# Mutating a helical minibinder against a Hyalangium DUF1499 protein

The target was a DUF1499 domain-containing protein from Hyalangium: MSLLTALTRNVAETSPNAEDPRLRTRLYSLSRETVWNSVQQVAALQPGWTVTKRDPVEGTLEAEARTRLLKLVEDVTIRVRPASGQRVSVDVLSRSRVGKGDFGTNARRIHRYLEALDGTLAPSRT

The starting binder was a 73-residue minibinder: MSLEERLEALMKEYKILERLSELFEEIDEAFERNPPSEGSRKAEEAFEKAKEALRKEMEGWLRRLEEFERELQ

The binder's two helices lay across a site of mixed character. Target L3, L4 and L7 offered a hydrophobic helical surface, extended by target L69, L70 and F103 on loops. Target R68, K71, K100, R108 and R112 supplied positive charge.

All structures and outcomes here came from computation, and none was measured. Each mutant was compared with the template, the best design up to that point. Residues belong to the binder unless marked as the target's.

## M to A at position 11

M11, in the first helix, rested against target L3. With alanine there, the mutant was predicted to bind more tightly and became the template. A11 touched target L3 and L7, and S21 gained a hydrogen bond to the backbone of target F103. The smaller side chain may have let the helix settle closer.

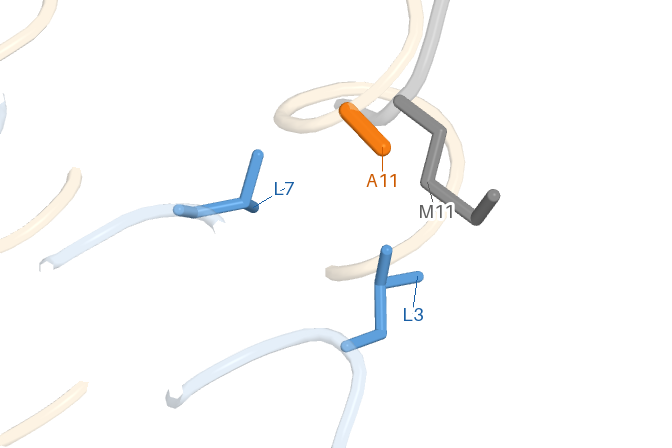
M to A at position 11, with the old side chain gray, the new one orange, and target L3 and L7 blue. Here and below, any dashes link polar atoms that lie close in one sampled model; the discussion ignores those that don't recur across predictions.

## E to D at position 25

E25 formed salt bridges with target R108 and R112. Shortening it left predicted binding about the same, and the template stayed. D25 paired only with target R108, which apparently sufficed.

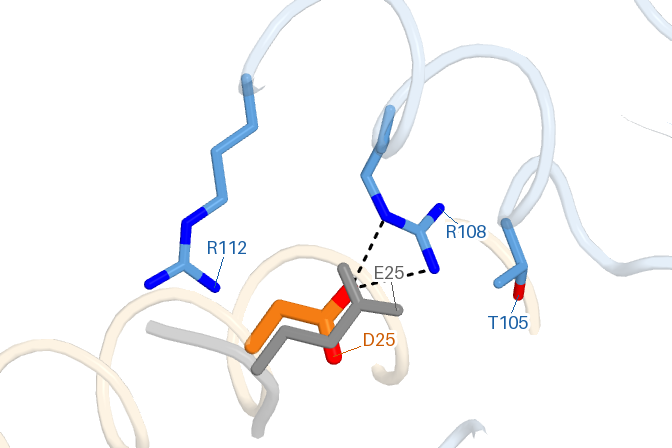
E to D at position 25, with target T105, R108 and R112.

## E to Q at position 69

E69, late in the second helix, made a salt bridge with target K100. The neutral amide made no appreciable difference to predicted binding and was not kept. Q69 merely grazed target L4 and T8, suggesting that the bridge had contributed little.

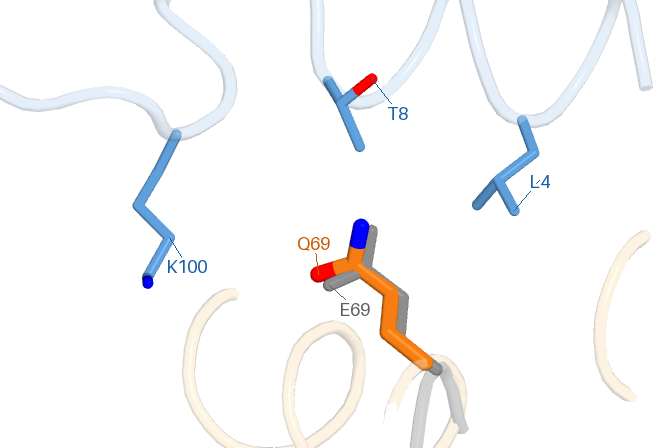
E to Q at position 69, with target L4, T8 and K100.

## E to I at position 22, E to D at 25, D to R at 28, E to Y at 32

These acids faced arginines: E22 met target R108, E25 target R108 and R112, and D28 and E32 target R68. The mutant was predicted to bind far more weakly and was discarded. R28 put positive charge beside target R68, while Y32 lost the salt bridge to it. Repulsion was a plausible cause, though the mutations' effects could not be separated.

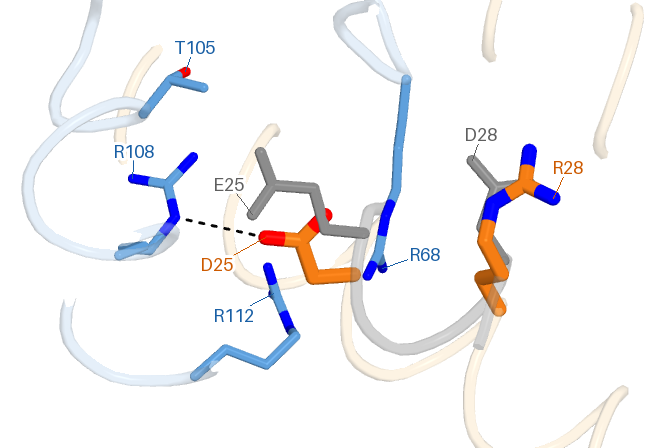
E to D at position 25 and D to R at 28, with target R68, T105, R108 and R112.

## E to M at position 66

E66 had no lasting contact with the target. With methionine, the design was predicted to bind much more weakly, so glutamate remained. M66 found no partner either. Elsewhere, E18 left target G104 and E29 lost its salt bridge to target R112, but the local contacts did not explain so large a drop.

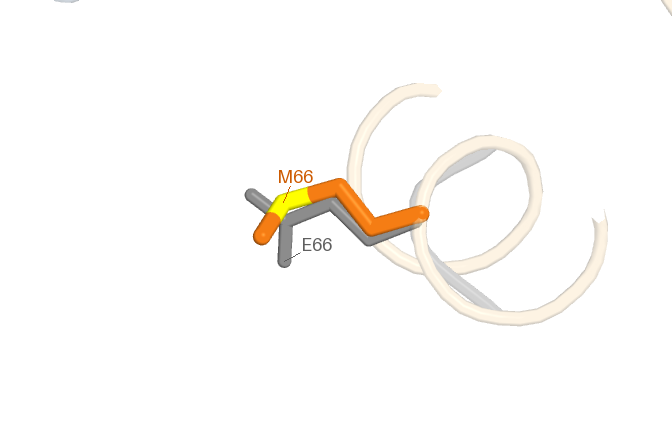
E to M at position 66, with the old binder laid onto the new pose and no target residue near enough to draw.

## L to Q at position 62

L62 leaned on target F103. Tighter binding was predicted for the glutamine mutant, which became the template. Q62 kept that contact and added hydrogen bonds to the backbone of target K100 and G101. Its amide probably satisfied polar groups on the loop, which leucine could not do.

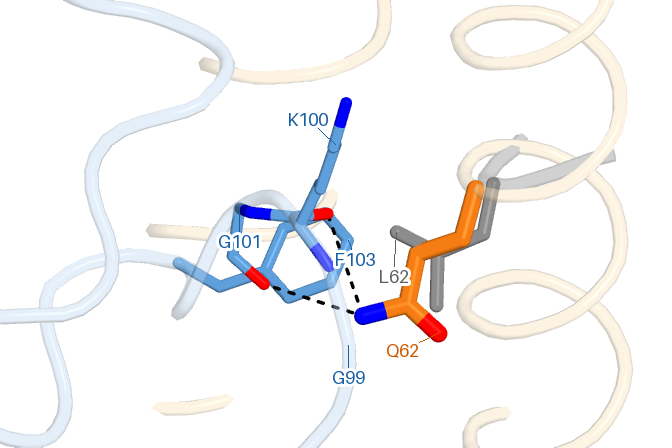
L to Q at position 62, with target G99, K100, G101 and F103.

## L to F at position 10, K to A at 51, A to E at 53, R to K at 55

L10 grazed target L7 and A53 had no steady partner, while K51 touched target L69 and R55 hydrogen-bonded to that leucine's backbone. This mutant was predicted to bind more tightly, and all four mutations were carried forward.

K55 bonded to the backbone of target K71, and A51 still touched target L69. Nearby, F24 reached target L70, I27 met target L69, and D28 bonded to the backbone of target R68. A better fit around this loop seemed likely, although no single mutation could be credited.

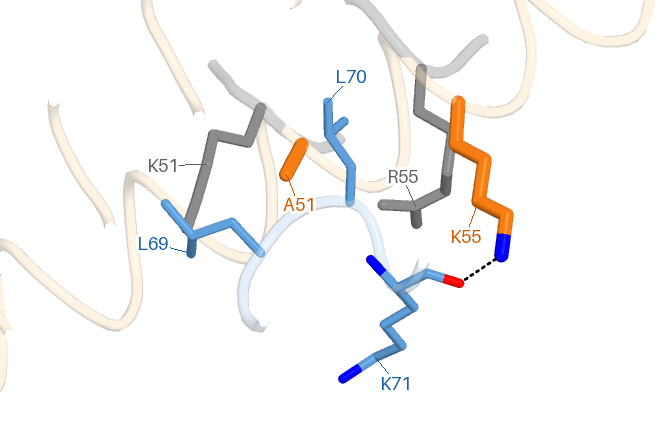
R to K at position 55 and K to A at 51, with target L69, L70 and K71.

## L to E at position 7, E to L at 18, E to D at 48, L to Q at 65

Binder L7 covered target L3 and L4, and L65 covered target L7 and T8. E18 touched target F103, and E48 paired with target R68. The combination was predicted to bind more weakly and was dropped. E7 and D48 scarcely reached the target, while Q65 shifted to target L4 and K100. Placing polar groups against the leucine-rich helix may have been costly.

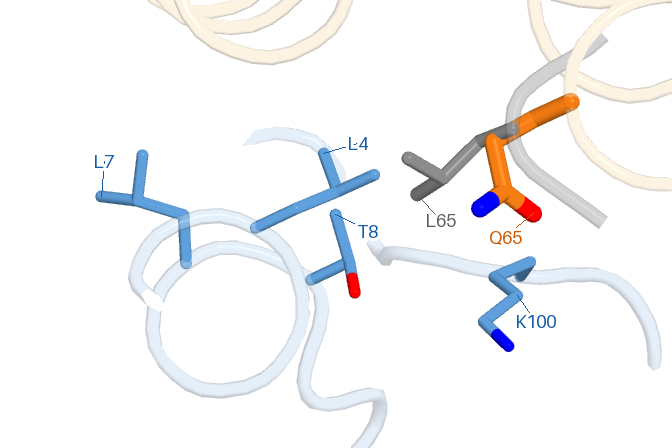
L to Q at position 65, with target L4, L7, T8 and K100.

## Y to I at position 14, E to Q at 48, A to M at 51, L to M at 65

Y14 lay against target L7 and F103 and hydrogen-bonded to the backbone of target G104. E48 and A51 touched target L69, and L65 the target's leucine-rich helix. Predicted binding weakened, leaving the template in place. The methionines preserved their positions' contacts, but Q48 lost the salt bridge to target R68 and I14 retained only target F103. Losing tyrosine's reach was one possible cause.

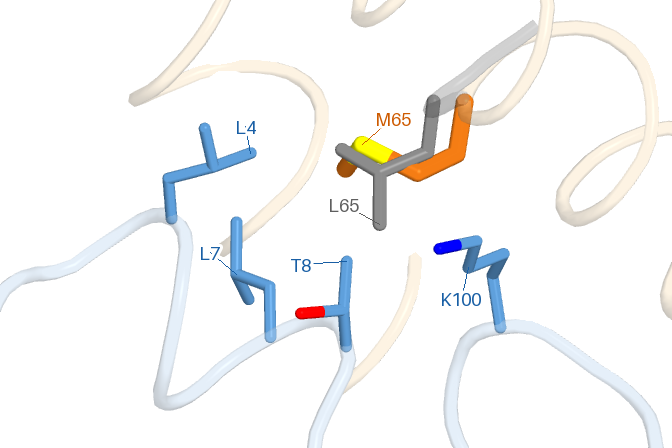
L to M at position 65, with target L4, L7, T8 and K100.

## E to Y at position 22, E to H at 25, E to V at 32, E to Y at 48

E22 touched target R108 and E32 target P47; E25 bridged to target R108 and R112, and E48 to target R68. Without these acids, the mutant was predicted to bind more weakly and was set aside. Y48 hydrogen-bonded to target R68, but H25 made only glancing contacts. Reduced charge complementarity probably mattered, even though E26 picked up target R112.

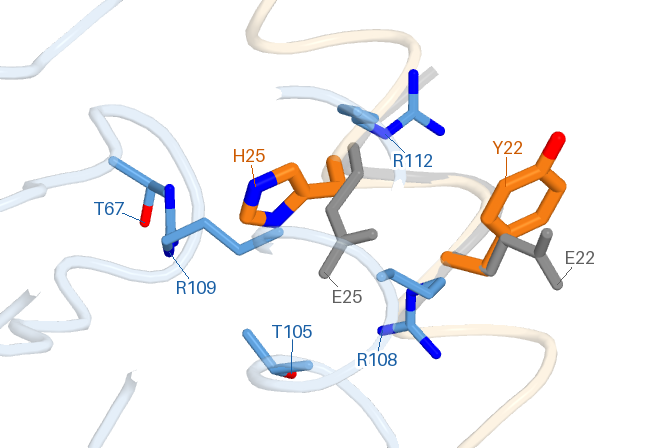
E to H at position 25 and E to Y at 22, with target T67, T105, R108, R109 and R112.

## L to V at position 65

L65 sat against target L7 and T8. The valine mutant was predicted to bind about as tightly and was not adopted. V65 kept only target T8, but F68 reached target L4 and E69 hydrogen-bonded to target T8, perhaps compensating.

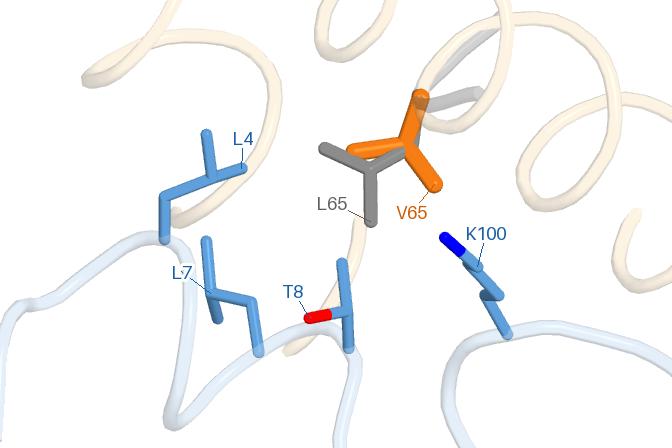
L to V at position 65, with target L4, L7, T8 and K100.

## D to A at position 28, E to D at 29, E to R at 48, E to S at 66

D28 and E48 engaged target R68 and L69, E29 paired with target R112, and E66 touched target K100. Predicted binding hardly moved, and the template stood. A28 still packed against the loop and D29 kept the salt bridge. R48 lost target R68, but E32 paired with it instead, suggesting that these acids could substitute for each other.

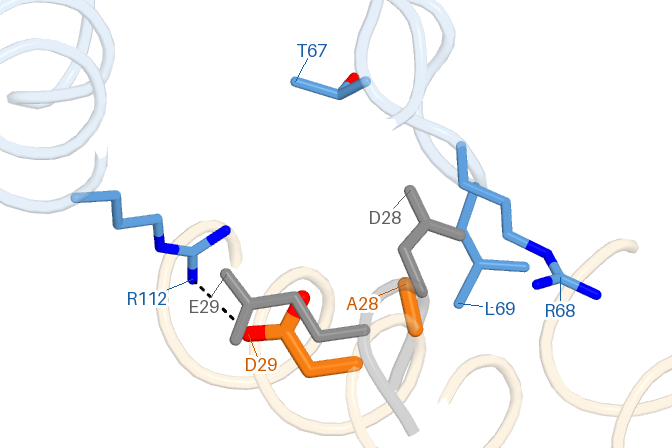
D to A at position 28 and E to D at 29, with target T67, R68, L69 and R112.

## E to L at position 18, E to S at 25, E to Q at 32, E to I at 44

E18 touched target F103 and E32 target P47, while E25 paired with target R108 and R112, and E44 with target R68. The mutant was predicted to bind more weakly and was not retained. L18 and Q32 kept those contacts, but S25 offered only a hydrogen bond to target R112, and I44 had no steady partner. The missing salt bridges were a likely explanation.

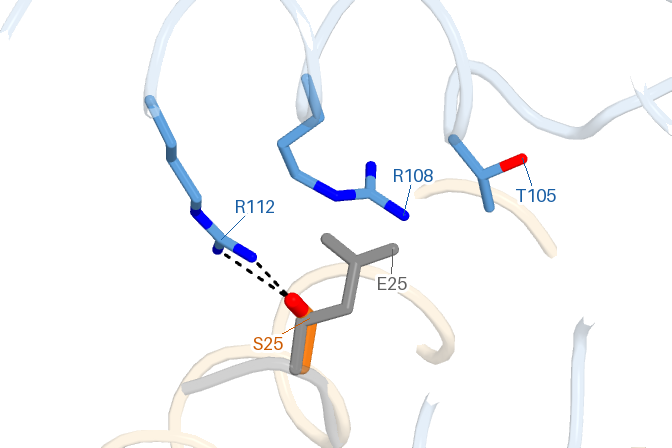
E to S at position 25, with target T105, R108 and R112.

## E to Q at position 69, on the updated template

E69 still paired with target K100. Glutamine again left predicted binding essentially unchanged and was not kept. Q69 only brushed target L4, T8 and K100, further evidence that this bridge was dispensable.

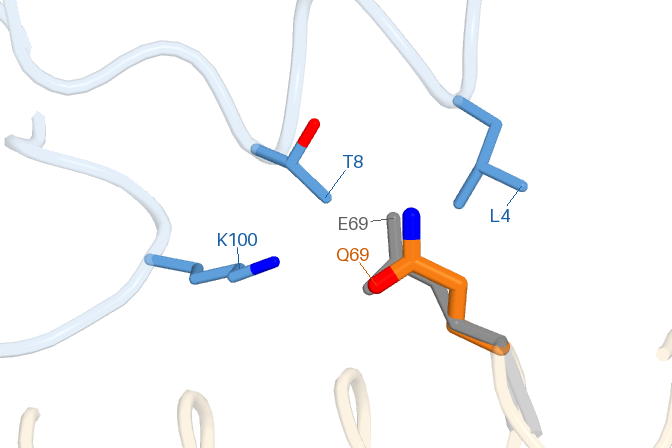
E to Q at position 69, with target L4, T8 and K100.

## W to N at position 61

W61 spanned target L7 and F103. The asparagine mutant was predicted to bind more weakly, so tryptophan stayed. N61 reached only target F103, presumably being too small and polar to cover the same hydrophobic surface.

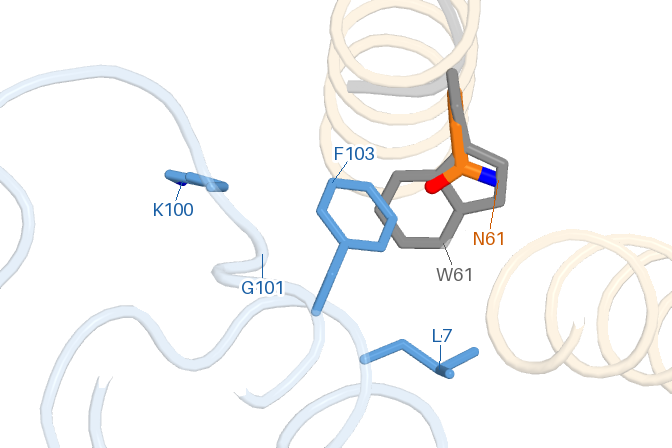
W to N at position 61, with target L7, K100, G101 and F103.

## E to A at position 22

E22 rested against target R108 without forming a salt bridge. Predicted binding was similar with alanine, and the template was retained. A22 made the same contact, so the charge seemed unnecessary here.

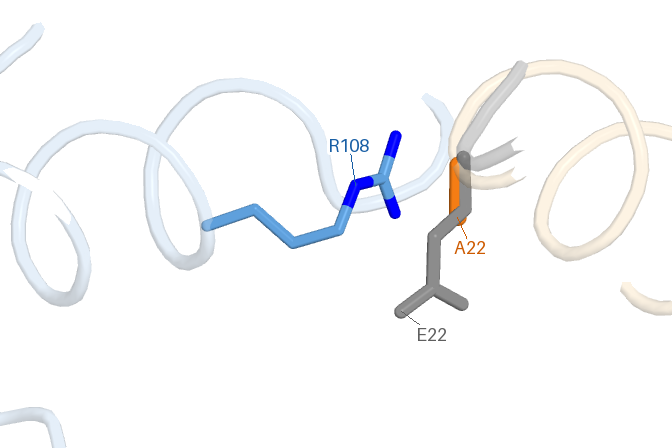
E to A at position 22, with target R108.

## The final design and what the target wanted

The best design carried M to A at position 11, L to Q at 62, L to F at 10, K to A at 51, A to E at 53 and R to K at 55. It was predicted to bind far more tightly than the start, with a confidently modelled interface.

Its sequence was: MSLEERLEAFAKEYKILERLSELFEEIDEAFERNPPSEGSRKAEEAFEKAAEELKKEMEGWQRRLEEFERELQ

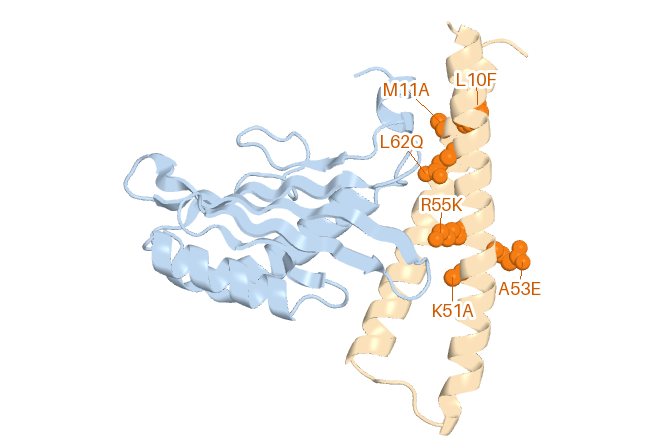
The final complex, with the target pale blue, the binder pale orange and side chains that differ from the start as orange spheres.

The predictions favored hydrophobic cover for target L3, L7 and F103, with a small residue at position 11, a large aromatic at 61 and probably tyrosine at 14. Glutamine at 62 suited the neighboring loop backbone. Around target L69, they favored packing by F24 and I27, with A51 and K55 supported only as part of a group. Acids facing the target's arginines, notably at 25 and 44, also appeared useful, whereas positions 22, 65 and 69 tolerated alanine, valine and glutamine respectively.

The predictions disfavored asparagine at 61 and, for unclear reasons, methionine at 66. Combined mutations also argued, less directly, against polar residues facing the leucine-rich helix, positive charge at 28, and removing several acids that included E25.